The starting design was a 119-residue nanobody modelled against the helical face of a TPR_REGION domain-containing protein from Ecdysozoa.

Target sequence: MEERHGRRTKSVDALKKCEHNADVLLAVAKLFWTERKIRKAREWFQRTVKIDPDFGDAWAFFYKFELLHGSQEEQDLVKKKCLQAEPRHGELWQQVSKDVENWRKRTDEILIELAEKLEIPR

Starting nanobody: EVQLVESGGGVVQPGGSLRLSCAASGSSFSTSAMAWYRQAPGKQRELVALIFSSGSTDSADSVKGRFTISRVNAKDTVYLQMNSLRPEDTALYYCYMLTARRGVTNTYWGQGTLVTVSS

This is the structural model for those sequences.
């Protein structure tokens, strides 16, 4: 028996099964970043947000990364995709998004503020 | 506490092969990313290969096609199969474990196993 909702859920679940643990994926992207492996870091940031688009911290680190290393087009693309994803989770994301001063801000405003506050991995 | 114990290093001729093993003790192996690093005399430590809990891998360009990382979760063990070895592969090879849970990242290192490739 084939269900519409089951098919879509099954595809997402299969990806998560293969690379489950967005926290580990983000940590690996940052590891490649500290190693100065820019192309690999970008690849793993892309994989992280693909697997867990609700993970705001991953979007923020990815955006910071592209602000420093990417073209204007790469910067704009990350921001656009983050806006489409409307992430809601992440310890750092929630600290910014749930602050009284920020509770009315759009996703892009939260992204920019958090990316400014983030420190480059050493 | 997590401990990583490498084995399998030694002296080998150019073109030869070695298989490194790293046994992990403690919890978290099955959800970790595992890696091998190496440090040659006078050089910075470098990532050689990385494997996720899913089995997905990534390798340094310098070793692609020659080195293969693998893991057996039932044995809490990660391996590095090293083929077509070259003198520039001579280094102290370290096992590395990365865990991350709810925003907390932990990293663990083994003591290293020496690989020498010489005529």
């Amino acid at each position: 028996m084939e269900e519409r909702h089951g098919r879509r859920t099954k595809s997402v679940d299969a990806l998560k099964k293969c690379e489950h643990n967005a926290d580990v994926l983000l940590a690996v992207a940052k590891l490649f970043w500290t190693e100065r492996k820019i192309r690999k870091a970008r690849e793993w940031f892309q994989r992280t947000v693909k697997i867990d688009p609700d993970f705001g911290d991953a979007w923020a680190f990815f955006y910071k990364f592209e602000l420093l290393h990417g073209s204007q087009e790469e910067q704009d693309l990350v921001k656009k995709k983050c806006l489409q994803a409307e992430p809601r989770h992440g310890e750092l994301w929630q600290q910014v998004s749930k602050d009284v001063e920020n509770w009315r801000k759009r996703t892009d405003e939260i992204l920019i503020e958090l990316a400014e506050k983030l420190e480059i991995p050493r | 506490e997590v401990q990583l114990v490498e084995s399998g290093g030694g002296v080998v001729q150019p073109g030869g092969s070695l298989r490194l093993s790293c046994a992990a003790s403690g919890s978290s192996f099955s959800t970790s990313a595992m890696a091998w690093y190496r440090q040659a005399p006078g050089k910075q430590r470098e990532l050689v290969a990385l494997i996720f809990s899913s089995g997905s891998t990534d390798s340094a360009d310098s070793v692609k096609g020659r080195f293969t990382i693998s893991r057996v979760n039932a044995k809490d063990t990660v391996y590095l199969q090293m083929n077509s070895l070259r003198p520039e592969d001579t280094a102290l090879y370290y096992c590395y474990m990365l865990t991350a849970r709810r925003g907390v990242t932990n990293t663990y290192w083994g003591q290293g196993t020496l690989v020498t490739v010489s005529s």

Numbering runs sequentially along each chain, not by an antibody scheme. In CDR2, the binder's Leu50 and Phe52 covered a hydrophobic patch formed by target Val24, Leu25, Val28 and Trp44, while its Asp58 paired with target Lys40. CDR3 lay along target Asp23, Val24 and Ala27, and the framework reached target Phe32 and Glu35. All structures and binding effects described here are model predictions, not experimental findings.

## Variant 1: Ser28 to Ile, Ser56 to Lys

Neither binder serine, in CDR1 and CDR2 respectively, made lasting contact with the target. Following the substitutions, the complex showed improved predicted binding, and this became the best design so far. Ile28 stayed out of contact, while Lys56 rested against target Trp44, close to the like-charged Arg47. Lysine's long hydrocarbon stem may have supplied useful packing, although the two changes were not separated.

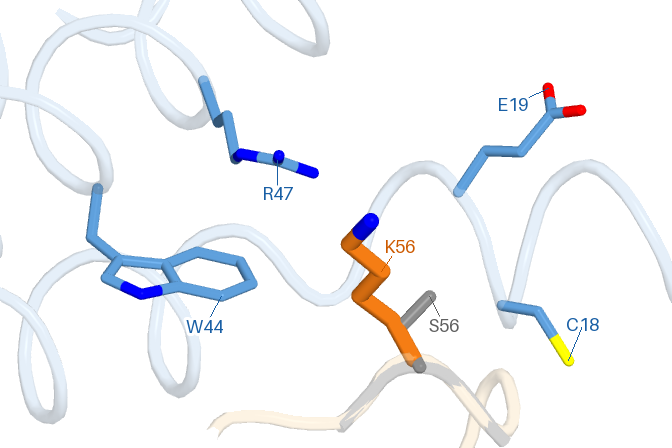
Ser56 to Lys near target Trp44 and Arg47, with the old side chain gray, the new one orange and target residues blue. Here and below, any dashes link polar atoms that lie close in one sampled model; some don't hold up in repeat predictions, and the text doesn't count them.

## Variant 2: Asp58 to Leu

The binder's Asp58 lay against target Phe32 and Lys40, forming a salt bridge with that lysine and a hydrogen bond with Trp44. Against the best design so far, leucine was predicted to make a far poorer binder. No reliable pose emerged. Leucine is similar in size but can form neither polar interaction, which probably explains the loss.

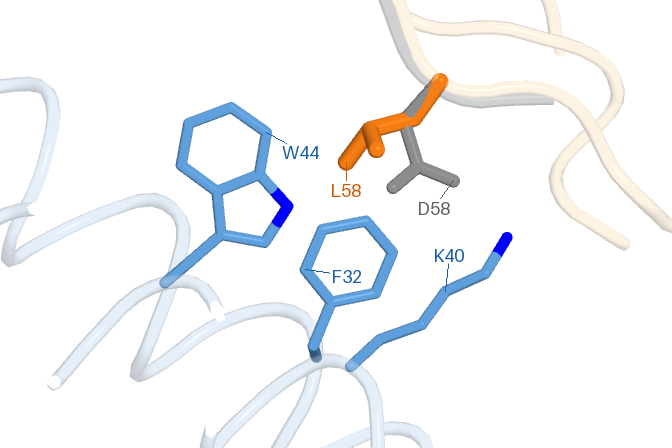
Asp58 to Leu, laid onto the earlier pose, with target Phe32, Lys40 and Trp44.

## Variant 3: Leu98 to Pro

Leu98, in the binder's CDR3, sat against target Ala27. All told, the proline variant was expected to bind much more weakly, and it could not be placed with confidence. Proline has less reach and restricts the backbone, so it may have disturbed both the contact and the loop.

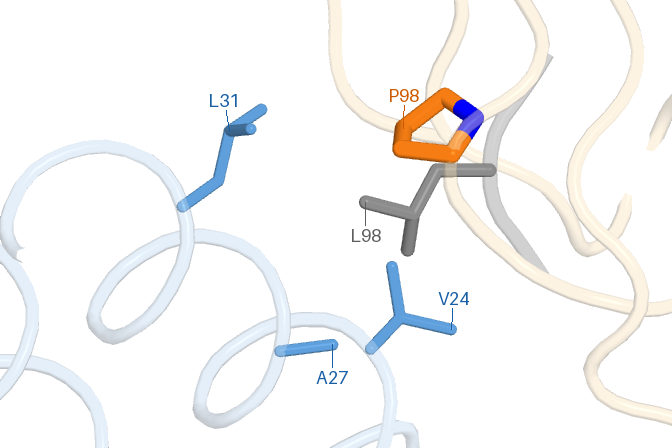
Leu98 to Pro, laid onto the earlier pose, with target Val24, Ala27 and Leu31.

## Variant 4: Tyr96 to Leu

At the base of CDR3, the binder's Tyr96 leaned on target Leu31. The computed effect of leucine on binding was strongly negative, and the complex had no dependable arrangement. Hydrophobicity alone seemed insufficient, perhaps because the contact needed the reach of tyrosine's broad ring.

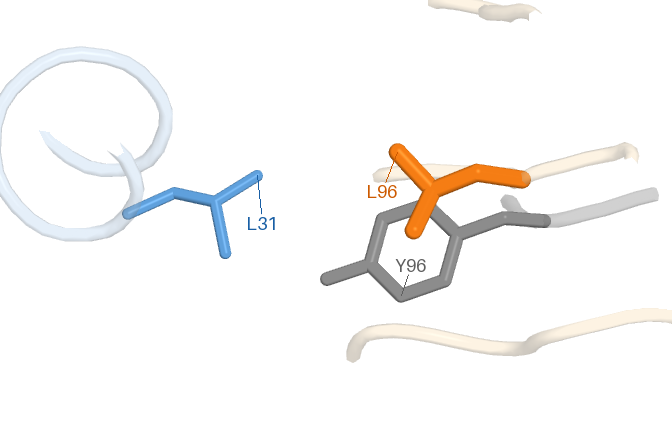
Tyr96 to Leu beside target Leu31.

## Variant 5: Thr31 to Lys

Thr31, in the binder's CDR1, only grazed target Val24. With lysine installed, the binder was predicted to be roughly equivalent, and the substitution was not kept. Lys31 brushed target His20 and Val24, apparently too lightly to matter.

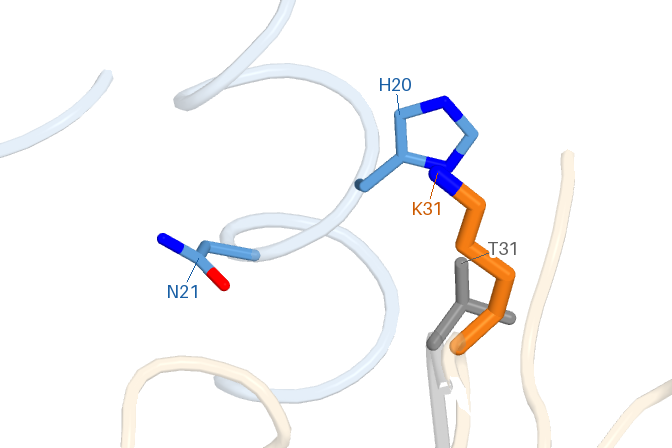
Thr31 to Lys near target His20 and Asn21.

## Variant 6: Asp58 to Asn, Gly103 to Ser

The binder's Asp58 held the salt bridge to target Lys40, while Gly103 in CDR3 skimmed target Asp23. In the screen, this pair was predicted to weaken binding sharply, leaving no credible pose. Asparagine keeps aspartate's shape without its charge, so the missing salt bridge is a plausible cause, though losing glycine's flexibility could also have contributed.

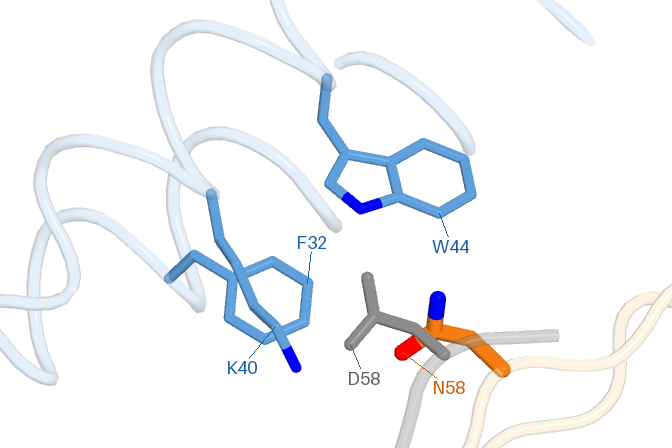
Asp58 to Asn with target Phe32, Lys40 and Trp44.

## Variant 7: Leu98 to Phe

This substitution put an aromatic ring where the binder's Leu98 met target Ala27. Modelled binding was severely impaired, and the nanobody found no convincing position. Together with the proline result, this suggested a snug site with little room for a different shape.

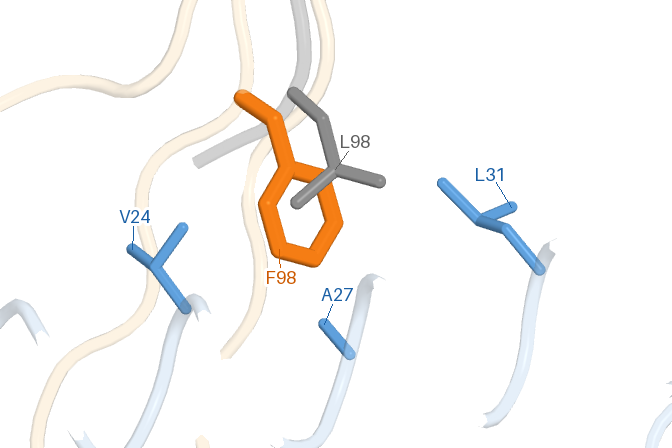
Leu98 to Phe with target Val24, Ala27 and Leu31.

## Variant 8: Ala33 to Gly, Leu98 to Ile

The binder's Ala33, in CDR1, lightly touched target Val24 and Val28, and its Leu98 contacted Ala27. The pair was predicted to leave a much poorer binder than the best design so far, without a trustworthy pose. Isoleucine branches closer to the backbone than leucine and may have fitted badly, but glycine could equally have loosened CDR1.

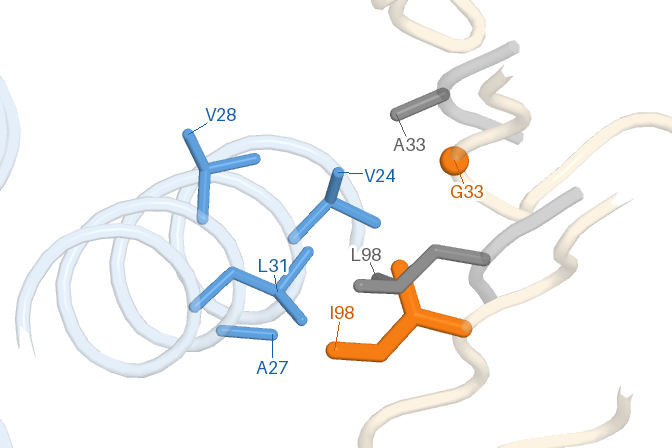
Leu98 to Ile and Ala33 to Gly with target Val24, Ala27, Val28 and Leu31.

## Variant 9: Ser53 to Pro, Arg102 to Asn

The binder's Ser53, in CDR2, brushed target Asn21, and its Arg102, in CDR3, made a backbone hydrogen bond with target Asp23. Overall, the variant was expected to bind about as well as before and was not adopted. Pro53 grazed target Asn21 and Val24. Asn102 preserved the hydrogen bond, which likely did not require arginine's side chain.

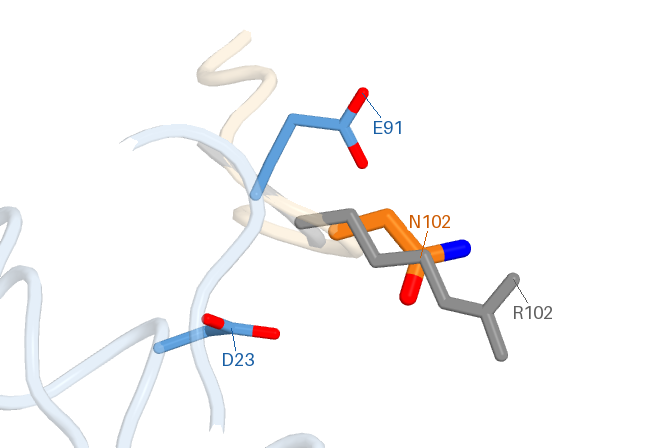
Arg102 to Asn with target Asp23 and Glu91.

## Variant 10: Lys56 to Ser, Arg102 to Ser

The binder's Lys56 lay on target Trp44, and its Arg102 had the backbone bond to target Asp23. The predicted effect of the two serines was markedly negative. Ser102 kept its bond, but Ser56 lost contact and the pose shifted. The binder's Asp58 lost its packing against target Lys40 and its hydrogen bond to Trp44, and binder Ser59 lost its backbone bond to Lys40. Shortening residue 56 may have unsettled this stretch, though neither substitution was tested alone.

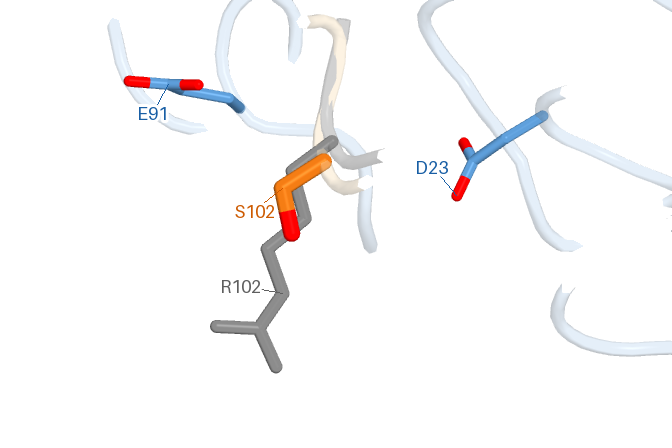
Arg102 to Ser with target Asp23 and Glu91.

## Variant 11: Ala100 to Ser

Ala100, in the binder's CDR3, nestled against target Asp23 and Val24. With serine in place, the binder was predicted to be superior, and it became the best design so far. Ser100 touched the same residues, so the contacts did not directly explain the gain. A small hydroxyl group plausibly suited this polar edge of the patch.

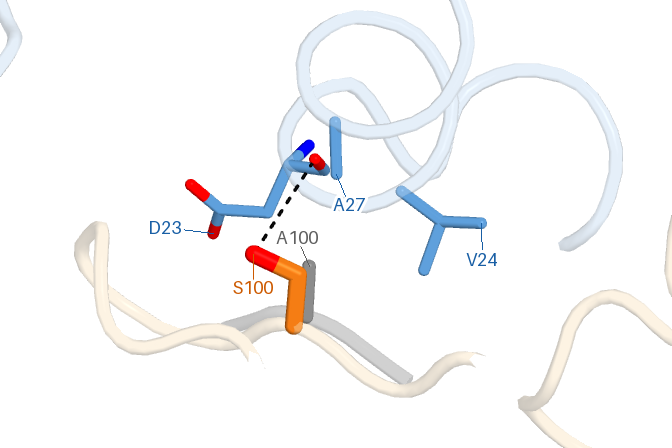
Ala100 to Ser with target Asp23, Val24 and Ala27.

## Variant 12: Lys56 to Ser, Asp58 to Pro

Both binder residues contacted target Trp44, and Asp58 also engaged Phe32 and Lys40. The substitutions were predicted to weaken binding greatly, and no reliable complex formed in the model. Together they removed packing and a salt bridge, while proline may also have distorted the strand.

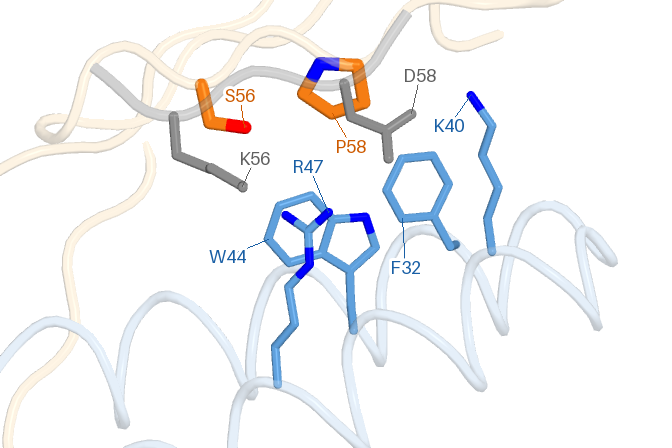
Asp58 to Pro and Lys56 to Ser with target Phe32, Lys40, Trp44 and Arg47.

## Variant 13: Leu50 to Tyr, Arg101 to Leu

The binder's Leu50 covered target Val28, while Arg101 in CDR3 had only a glancing contact with target Asp23. Following these changes, computed binding was badly impaired. The nanobody adopted a different pose, with Tyr50 against target Ile112 and Leu101 out of contact. Tyrosine may have been too bulky for the original site, though its role was not isolated.

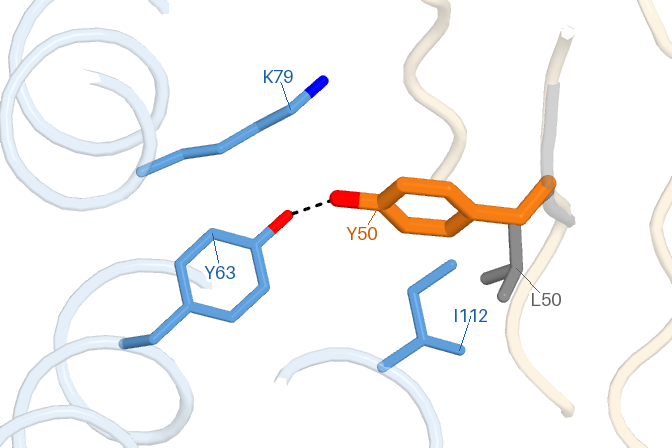
Leu50 to Tyr, with the old binder laid onto the new pose, near target Tyr63, Lys79 and Ile112.

## Variant 14: Asp58 to Phe, Arg102 to Gly

The binder's Asp58 bonded to target Lys40 and Trp44. Besides its bond to target Asp23, binder Arg102 now formed a salt bridge with target Glu91. This variant was predicted to be far poorer than the best design so far, and its placement was uncertain. Both salt bridges were removed at once, so either loss could have mattered.

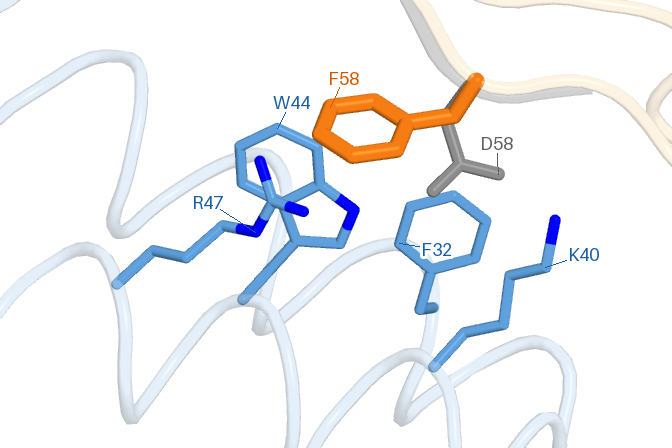
Asp58 to Phe, laid onto the earlier pose, with target Phe32, Lys40, Trp44 and Arg47.

## Variant 15: Thr31 to Asp, Leu98 to Lys

The binder's Thr31 skimmed target Asn21 and Val24, and its Leu98 rested on target Ala27. All told, the variant was expected to bind more weakly. In a different pose, Asp31 made no lasting contact, while Lys98 lay against target Val100 and formed salt bridges with target Asp99 and Glu101. A charge probably suited the original hydrophobic site poorly, although Asp31 may have shared responsibility.

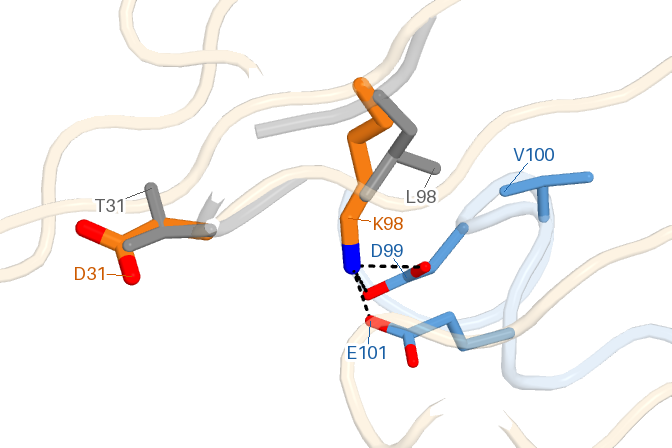
Leu98 to Lys and Thr31 to Asp, with the old binder laid onto the new pose, near target Asp99, Val100 and Glu101.

## Variant 16: Lys56 to Leu

The binder's Lys56 lay against target Trp44, with its positive charge near target Arg47. The modelled effect of leucine on binding was positive, making this the best design so far. Leu56 retained the tryptophan contact without the charge, so it likely kept the useful packing while relieving repulsion.

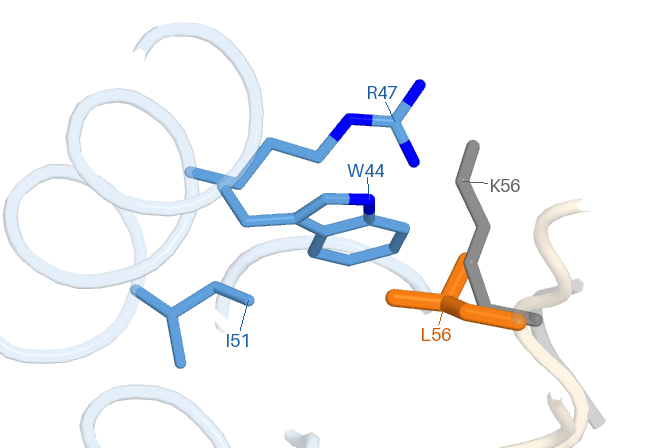
Lys56 to Leu with target Trp44, Arg47 and Ile51.

## Variant 17: Asp58 to Trp

The binder's Asp58 still bonded to target Lys40 and Trp44, despite sitting near the like-charged Glu43. With tryptophan installed, the binder was predicted to be far inferior and had no convincing pose. Extra aromatic surface apparently could not replace a compact, charged partner for the lysine.

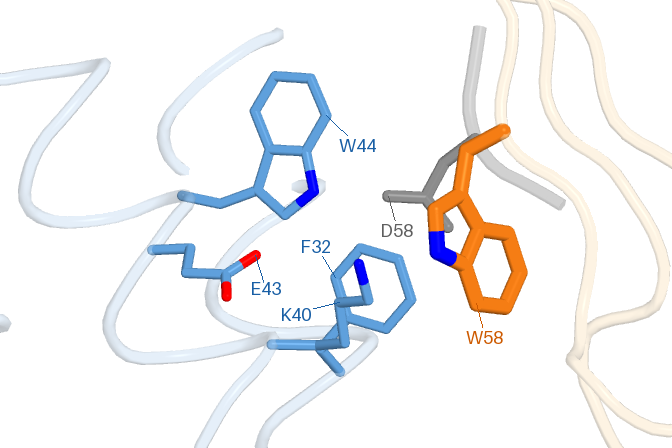
Asp58 to Trp with target Phe32, Lys40, Glu43 and Trp44.

## Variant 18: Asp58 to Trp, Thr99 to Leu

Here the binder's Asp58, partner to target Lys40, was replaced along with Thr99, a CDR3 residue without lasting target contact. The pair was predicted to weaken binding drastically, again without a dependable pose. Tryptophan alone had done the same, and Leu99 offered no evident rescue.

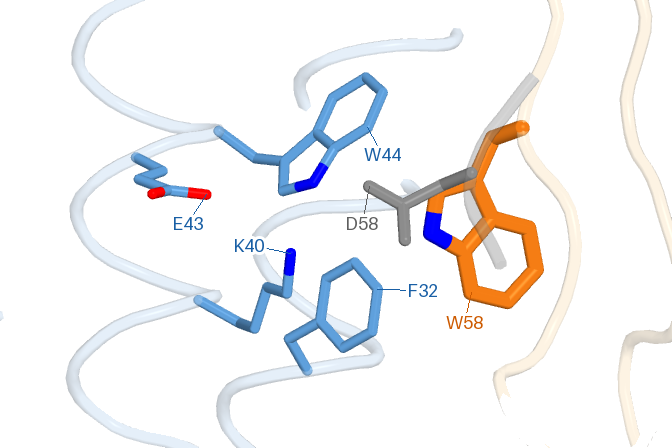
Asp58 to Trp in the double variant, with target Phe32, Lys40, Glu43 and Trp44.

## What the predictions favored

Variant 16 was the best overall, carrying Ser28 to Ile, Ser56 to Leu and Ala100 to Ser. It had a confidently modelled interface and far better predicted binding than the start.

Final nanobody: EVQLVESGGGVVQPGGSLRLSCAASGSIFSTSAMAWYRQAPGKQRELVALIFSSGLTDSADSVKGRFTISRVNAKDTVYLQMNSLRPEDTALYYCYMLTSRRGVTNTYWGQGTLVTVSS

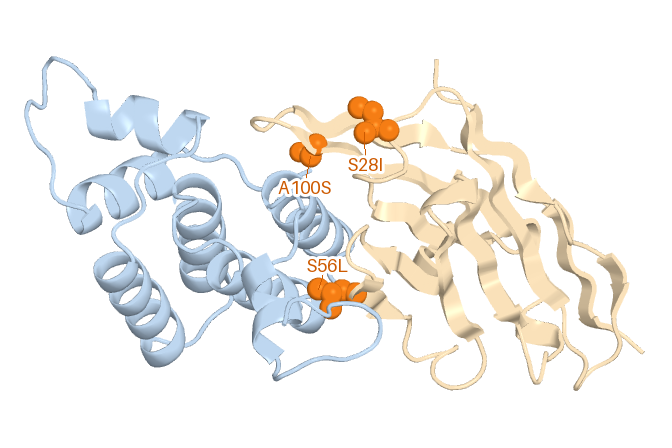
The final complex, with the target pale blue, the binder pale orange and side chains that differ from the start as orange spheres.

The predictions favored a closely fitted hydrophobic center with polar partners around it. On the binder, Leu50, Phe52, Tyr96 and Leu98 covered the target surface from Val24 to Leu31, though Phe52 was never varied. Position 56 favored an uncharged, hydrophobic side chain against target Trp44. Position 100 favored serine, which in the final model hydrogen-bonded to the backbone of target Asp23. Position 58 called for aspartate facing target Lys40 and Trp44, since every variant replacing it fared far worse.

Peripheral binder positions 31, 53 and 102 tolerated some change, and the contribution of Ile28 remained unclear. The predictions argued against removing the charge at binder position 58, swapping the ring at 96 for leucine, reshaping Leu98 or placing a positive charge beside target Arg47, and more tentatively against added bulk at binder position 50.